Changing an antibody Fv against dTDP-4-dehydrorhamnose 3,5-epimerase

The target is a bacterial dTDP-4-dehydrorhamnose 3,5-epimerase (residues unprefixed): MKFEELSLSGAYLIHFDPFQDHRGSFSRIFCQEAFKREGLEHHFSQVNISFNKSKNTLRGLHFQISPYEEVKLISCTKGSVFDVIVDLRKDSKTYGKWQSVELSQKCSQALYVPKNFAHGFKTREDESELLYLISSPYIQNAAAGIYWRDPTLKIEWPDGPPILSSRDSELPKFTEVF

The starting Fv (heavy chain H:, light chain L:, each numbered sequentially): VH: QVQLQQSDAELVKPGASVKISCKASGYTSLADSMHWAKQKPEQGLEWIGYIIALSGFIKYNEKFKGKATLTADKSSSTAYMQLNSLTSEDSAVYFCKRQGQSHWGQGTTLTVSS VL: DIQMTQSPASLSVSVGETVTITCRASENIYGDLAWYQQKQGKSPQLLVYAASNLADGVPSRFSGSGSGTQYSLKINSLQSEDFGSYYCQHYYTDVRTFGGGTRLEIK

Computed backbone of the complex, before any changes:
Amino acid sequence: MKFEELSLSGAYLIHFDPFQDHRGSFSRIFCQEAFKREGLEHHFSQVNISFNKSKNTLRGLHFQISPYEEVKLISCTKGSVFDVIVDLRKDSKTYGKWQSVELSQKCSQALYVPKNFAHGFKTREDESELLYLISSPYIQNAAAGIYWRDPTLKIEWPDGPPILSSRDSELPKFTEVF
Amino acid sequence: QVQLQQSDAELVKPGASVKISCKASGYTSLADSMHWAKQKPEQGLEWIGYIIALSGFIKYNEKFKGKATLTADKSSSTAYMQLNSLTSEDSAVYFCKRQGQSHWGQGTTLTVSS
Amino acid sequence: DIQMTQSPASLSVSVGETVTITCRASENIYGDLAWYQQKQGKSPQLLVYAASNLADGVPSRFSGSGSGTQYSLKINSLQSEDFGSYYCQHYYTDVRTFGGGTRLEIK
């Protein structure tokens, strides 16, 4: 299990090494001791699955406000997604910067998203599925977001009309919250 | 699900001020915007502005700057709109709407009569 | 400000007919457009968001379409409960603008 720090400080791409044989593969996506040695969050209170029926499904950009900030560990268990993170930490050298990662069933990678980042994705394939480990429970009154096509962030999403929820289609702009 | 309950109808004299409330119940986020709209009888909808309680960010339609003042109380999940220097042109139904919702508040009828 | 020109202003039709309402933006709004239905004496209710997505609980006889500056709401096989007023609204900029509205009446 290798930990690659991304250009947005504190976010990691985690490379796991599946055991393979004639029956298939066995993958360790999370190891508490390994995360503890790397100084990362190693207590996750929720494990969630996001199933996305159609290509071009866009969810995000999401975060929870204080004191319910989330650390997320995200892997793609089926299909593939264009995954986006945004640094919301006002004192960070990368404040307001975004980065994308391609996550797929085949990539043997997971994305570690620290607290005070916004997160979203757009599916590249029908029936794409993400597995989340999250350090905080979902608190609906703390749920917040930033508009996916924010003119300040200028995220370069893949082409194709997105399939959005009503809520995600009307999220506030970055400058309206930060 | 979120419900929006607006304050009761108002009958006021020209020159007065009025403060209309919109209380959100159910699951709400302070980061969501609360919008206000005006509708005169037999006329269309006019957007007034919005407020985001978390940041204090407010945007007004230029037509309503000086006429409307938007505020919010985070602890009670209530947004307010104050209308000043009332004239007969301010007689209308006023609606609140929370972003990302399919329903609006029930409306508050304001009648300005001499 | 982005102006929304909605047409027709009123329409008299019979149950079972197909209706199309159009909305033109004065500049590109990139699909950031909602359609609302308002029955007499009631609050508006969301029908369509992001130009083409039906809100929860909206019958499939409603459909939205369009891009750029041109958008449409279509009602197939009109039902008696569909009479009322319809409004488009863009939310592309922080200044929102409604269309002038379309009153849909029984012929």
């Amino acid at each position: 299990m290798k930990f690659e720090e991304l250009s947005l400080s504190g976010a990691y791409l985690i490379h796991f090494d599946p055991f393979q044989d004639h029956r298939g593969s066995f993958s360790r996506i999370f190891c508490q001791e390994a995360f503890k040695r790397e100084g990362l969050e190693h207590h996750f209170s929720q494990v969630n699955i996001s199933f996305n029926k159609s290509k071009n499904t866009l969810r995000g950009l999401h975060f929870q406000i204080s004191p319910y900030e989330e650390v997320k560990l995200i892997s793609c268990t089926k299909g593939s997604v264009f995954d986006v993170i945004v640094d919301l930490r006002k004192d960070s050298k990368t404040y307001g910067k975004w980065q994308s990662v391609e996550l797929s069933q085949k990539c043997s990678q997971a994305l570690y998203v620290p607290k005070n980042f916004a997160h979203g994705f757009k599916t590249r394939e029908d029936e794409s599925e993400l597995l989340y480990l999250i350090s905080s429970p979902y608190i609906q009154n703390a749920a917040a977001g930033i508009y996916w096509r924010d003119p300040t962030l200028k995220i370069e999403w893949p082409d194709g009309p997105p399939i959005l929820s009503s809520r995600d289609s009307e999220l506030p702009k970055f400058t309206e919250v930060f | 699900q979120v419900q929006l309950q607006q304050s009761d109808a108002e009958l006021v004299k020209p020159g007065a001020s009025v403060k209309i409330s919109c209380k959100a119940s159910g699951y709400t986020s302070l980061a969501d915007s609360m919008h206000w709209a005006k509708q005169k009888p037999e006329q269309g909808l006019e957007w007034i502005g919005y407020i985001i309680a978390l940041s204090g960010f407010i945007k007004y339609n230029e037509k309503f700057k000086g006429k409307a003042t938007l505020t919010a109380d985070k602890s009670s999940s209530t947004a307010y709109m104050q209308l000043n220097s009332l004239t007969s042109e301010d007689s209308a139904v006023y609606f609140c709407k929370r972003q990302g919702q399919s329903h609006w508040g029930q409306g508050t009828t304001l009648t300005v009569s001499s | 400000d982005i102006q929304m020109t909605q047409s027709p202003a009123s329409l008299s039709v019979s149950v079972g007919e197909t209706v199309t309402i159009t909305c033109r933006a004065s500049e590109n709004i990139y699909g950031d457009l909602a359609w609302y239905q308002q029955k007499q004496g009631k609050s508006p209710q969301l029908l369509v968001y992001a130009a083409s997505n039906l809100a929860d609980g909206v019958p499939s006889r409603f459909s939205g379409s369009g891009s750029g500056t041109q958008y449409s709401l279509k009602i197939n096989s009109l039902q008696s409960e569909d009479f009322g007023s319809y409004y488009c609204q863009h939310y592309y900029t922080d200044v929102r603008t409604f269309g002038g509205g379309t009153r849909l009446e029984i012929k």

Every structure and binding outcome here is a prediction from modelling, not a measurement.

Problem: Would H:S55P be preferred over the template, the best design so far and here the starting Fv?

Solution: No, the template is predicted to bind far better. In CDR-H2, H:S55 hydrogen-bonds to the E176 backbone and rests against V177. Proline lacks the hydroxyl and may distort the loop, but this design cannot be placed reliably on the target, so its contacts are unknown.

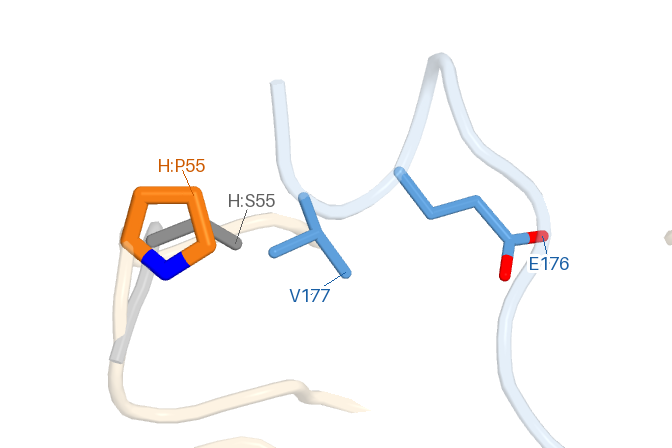
H:S55P beside E176 and V177, with the old side chain gray, the new one orange and target residues blue. Each close-up shows one of several predicted models, with close polar atoms joined by dashes; the text counts only contacts that most of the models share.

Problem: What does H:L54Y do to the interaction?

Solution: Nothing notable; the predicted interaction holds. In CDR-H2, leucine touches I65, and the larger tyrosine also reaches V177. H:I52 gains contact with P172, but H:Q99 loses its hydrogen bond to E170 and L:Y91 its packing there. These shifts may cancel, and the template stays.

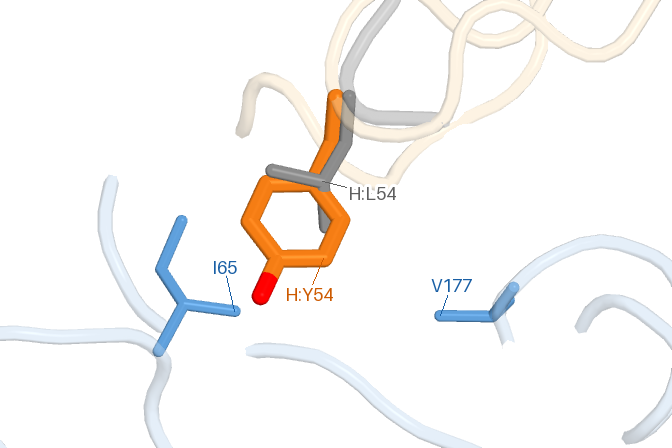
H:L54Y with target residues I65 and V177.

Problem: How does L:Y30F fare compared with the template?

Solution: It fares about equally in the prediction and is not kept. Either ring at this CDR-L1 position lies against R149, and the hydrogen bond to R149 comes from the binder's backbone. The hydroxyl therefore seems dispensable.

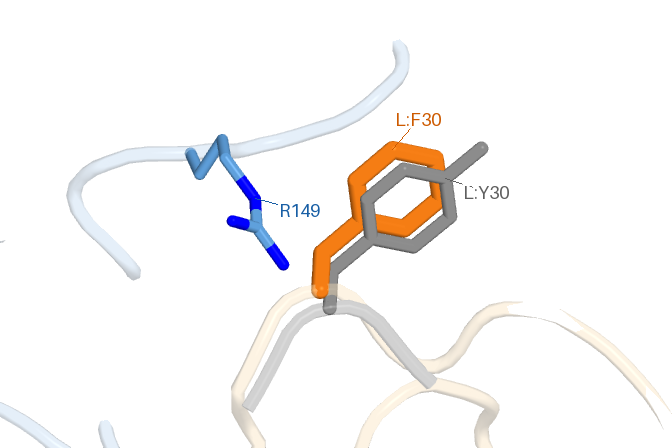
L:Y30F with target residue R149.

Problem: Does L:D94S raise, lower or preserve binding?

Solution: It raises predicted binding. In CDR-L3, aspartate only grazes E176, whereas serine hydrogen-bonds to it. A neutral donor probably suits that carboxylate better than another negative charge. L:R96 also gains a salt bridge with E170, although H:Q99 loses its bond to the E170 backbone. This design becomes the template.

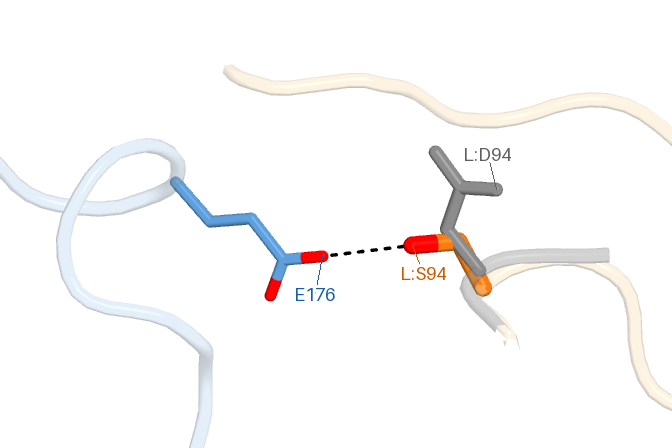
L:D94S with target residue E176.

Problem: Briefly, what does L:Y49F mean for binding?

Solution: No appreciable effect is predicted. This framework tyrosine lies along L164, S165 and S166 and hydrogen-bonds to the backbone of L164 and S166. Phenylalanine gives up those bonds but keeps the packing and adds S169, suggesting that the ring matters more than the hydroxyl. The template keeps tyrosine.

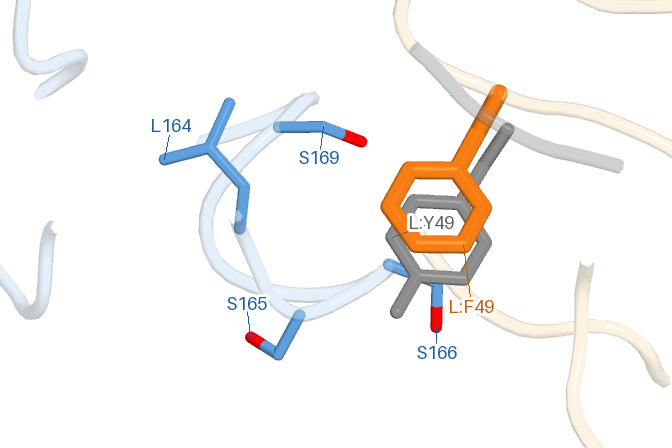
L:Y49F with target residues L164, S165, S166 and S169.

Problem: Would passing over H:I52V/H:G100I/L:N53F mean missing a better binder?

Solution: No, predicted binding declines sharply, and the template stays. H:V52 still touches E176. In CDR-H3, the backbone bond from H:G100 to S166 disappears, and isoleucine only brushes E170. In CDR-L2, L:F53 trades a hydrogen bond to the L164 backbone for contact with I163. Among other shifts, the salt bridge from H:D32 to R167 breaks. Replacing glycine may disturb the loop, but no single change can be blamed.

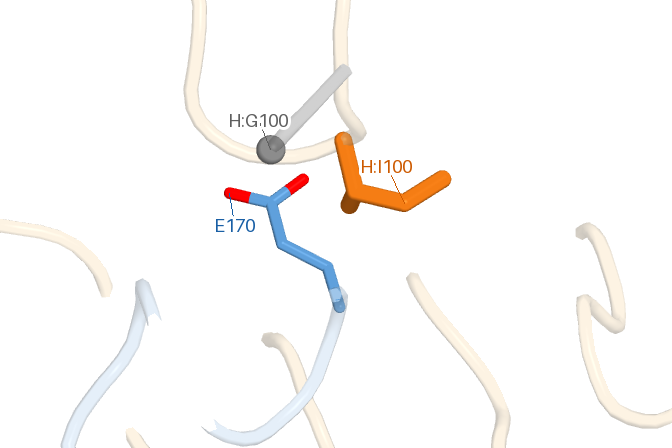
H:G100I with target residue E170, the old binder superimposed on the new pose.

Problem: Would H:L30E/H:L54Y/L:N53L be preferred over the template for engaging the target?

Solution: Yes, it is predicted to bind better. In CDR-H1, H:L30 hardly reaches I65 and N141, while glutamate settles against I65. H:Y54 again keeps I65 and adds V177. L:L53 exchanges the bond to the L164 backbone for packing against I163 and L164. Fuller coverage of these hydrophobic residues plausibly helps. H:L54Y alone makes little difference on the starting Fv, and the credit here cannot be divided. All three changes enter the template.

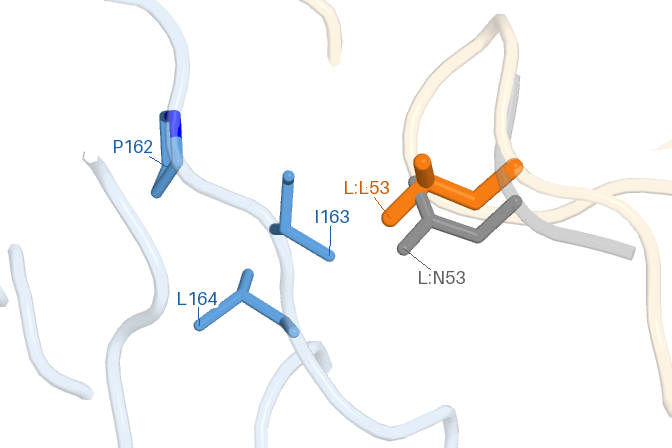
L:N53L with target residues P162, I163 and L164.

Problem: What does H:Y27E/H:A31L/L:Y49N do to the interaction?

Solution: It greatly loosens the modelled interaction. In CDR-H1, H:E27 retains contact with Q140, and H:L31 adds I65 and V177 to alanine's contact with A144. L:N49 hydrogen-bonds to S169 and the S166 backbone and touches E170, but the ring's packing along L164 to S166 is gone. H:E30, H:I52 and H:G100 lose contacts too. Losing the ring is one possible cause, though the changes are not separated. None is kept.

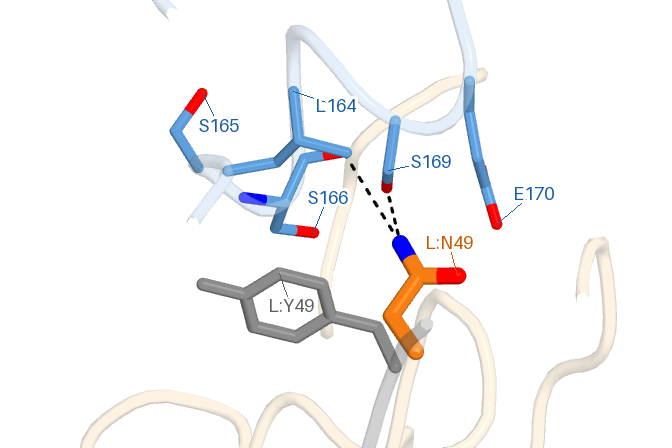
L:Y49N with target residues L164, S165, S166, S169 and E170.

Problem: How does H:G100P fare against the target?

Solution: It is predicted to fare worse, so glycine stays. The glycine backbone hydrogen-bonds to S166 and E170. Proline, which has no amide hydrogen, only presses against R167 and E170. H:Q101 and H:S102 gain backbone bonds to E170, but the H:D32 salt bridge to R167 is lost, as in the design with isoleucine here. This position may have little room for a side chain.

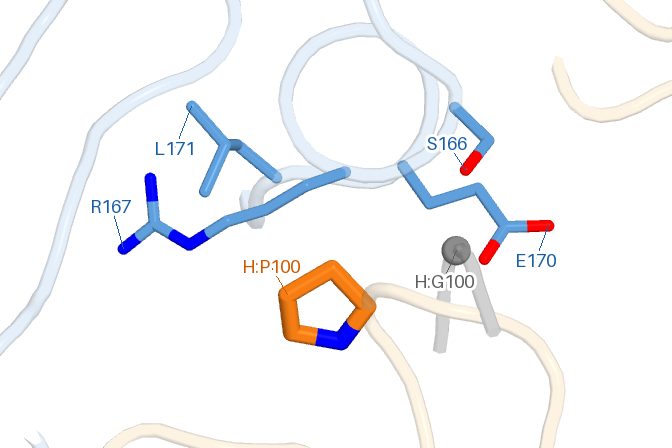
H:G100P with target residues S166, R167, E170 and L171.

Problem: Does H:Q99L raise, lower or preserve binding?

Solution: It preserves predicted binding, and the template stays. In CDR-H3, glutamine bonds to the E170 backbone and touches E170 and P172. Leucine instead lies against R167, E170 and L171, while H:G100 loses its bond to E170. Either the new packing compensates or glutamine contributes little overall.

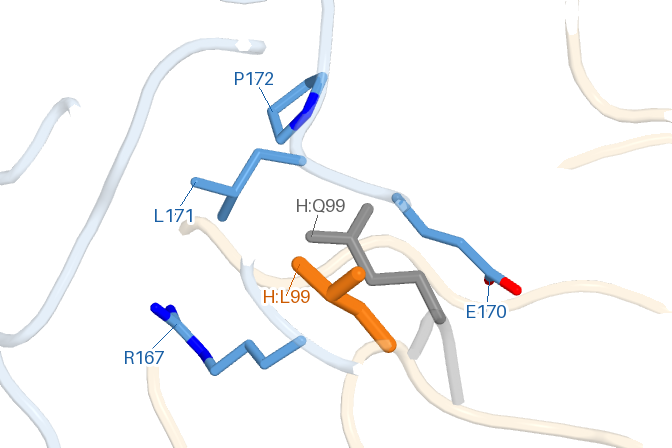
H:Q99L with target residues R167, E170, L171 and P172.

Problem: In brief, how does L:Y49K affect binding?

Solution: It severely impairs predicted binding and is not kept. Lysine hydrogen-bonds to S166 and forms a salt bridge with E170, yet abandons L164 and S165. H:E30, H:I52 and H:G100 also lose contacts. New polar links, even with another salt bridge from L:R96 to E176, apparently cannot replace a broad, rigid ring.

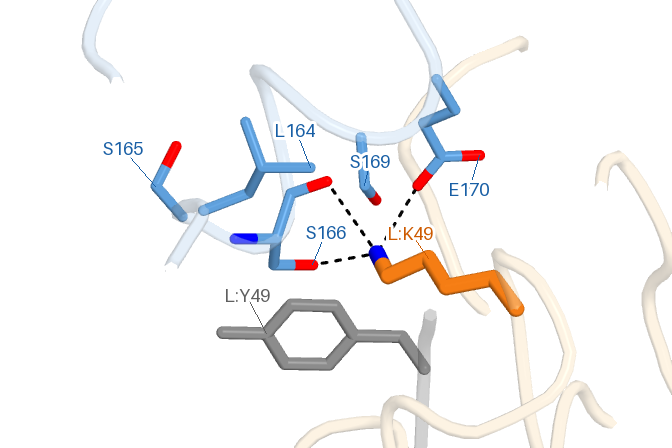
L:Y49K with target residues L164, S165, S166, S169 and E170.

Problem: Would leaving out L:Y49Q mean missing a better binder?

Solution: No, computed binding falls steeply, and tyrosine stays. Glutamine hydrogen-bonds to S166, S169 and E170, but it too leaves L164 and S165, and L:L53 shifts from I163 toward S165. Since only phenylalanine is tolerated among the replacements, aromatic packing is the likely requirement.

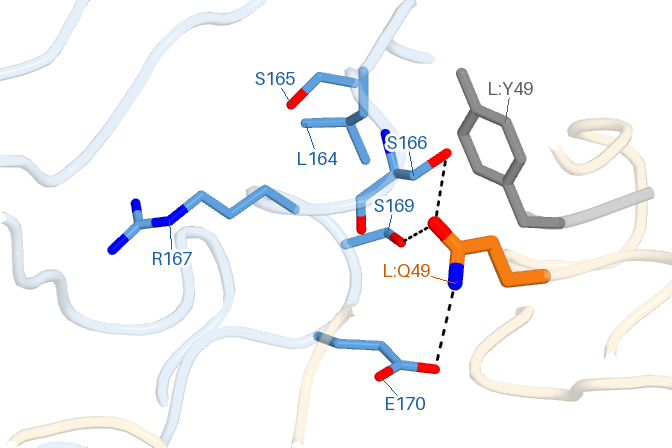
L:Y49Q with target residues L164 to R167, S169 and E170.

Problem: Would H:Q99G be preferred over the template?

Solution: Yes, it is expected to bind better, and it becomes the template. Glycine gives up glutamine's hydrogen bond and packing, scarcely meeting E170, so the local contacts do not explain the gain. Elsewhere, H:E30 gains backbone and side-chain hydrogen bonds to N141. Removing bulk that leucine retains may let the heavy-chain loops settle more favorably.

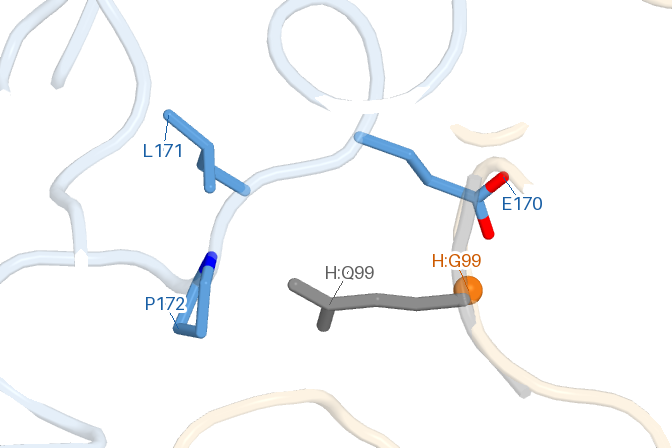
H:Q99G with target residues E170, L171 and P172.

Problem: What does H:E30I do to the interaction?

Solution: Little; the modelled interaction holds, and glutamate stays. Isoleucine still touches I65 and bonds to N141 through its backbone, though the side-chain bond is gone. H:G100 gains a backbone bond with R167. The negative charge thus appears unnecessary.

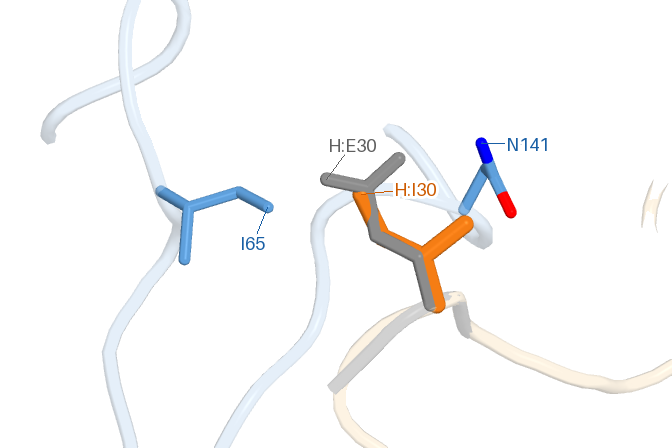
H:E30I with target residues I65 and N141.

The best design carries H:L30E/H:L54Y/H:Q99G/L:N53L/L:D94S. It is predicted to bind far better than the starting Fv, and its interface is modelled with confidence.

Its sequence: VH: QVQLQQSDAELVKPGASVKISCKASGYTSEADSMHWAKQKPEQGLEWIGYIIAYSGFIKYNEKFKGKATLTADKSSSTAYMQLNSLTSEDSAVYFCKRGGQSHWGQGTTLTVSS VL: DIQMTQSPASLSVSVGETVTITCRASENIYGDLAWYQQKQGKSPQLLVYAASLLADGVPSRFSGSGSGTQYSLKINSLQSEDFGSYYCQHYYTSVRTFGGGTRLEIK

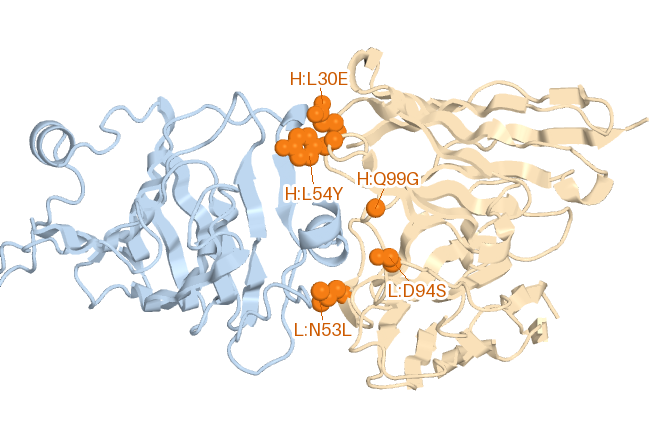
The whole final complex, with the target pale blue, the binder pale orange and the side chains that differ from the start as orange spheres.

Against this target, the predictions favor an aromatic ring at L:49, lying along L164 to S166, and glycines at H:99 and H:100, the latter bonding through its backbone to S166 and E170. Near E176 they favor small, neutral hydrogen-bond donors, H:S55 and L:S94. As a group, H:30, H:54 and L:53 do well with side chains that cover I65, V177, I163 and L164. Salt bridges from H:D32 to R167, L:D32 to R149, and H:K97 and L:R96 to E170 also support the modelled interface, though none of these residues is changed directly.

The predictions disfavor proline at H:55 or H:100, aspartate at L:94, and flexible polar side chains in place of the L:49 ring, even when they add hydrogen bonds or a salt bridge.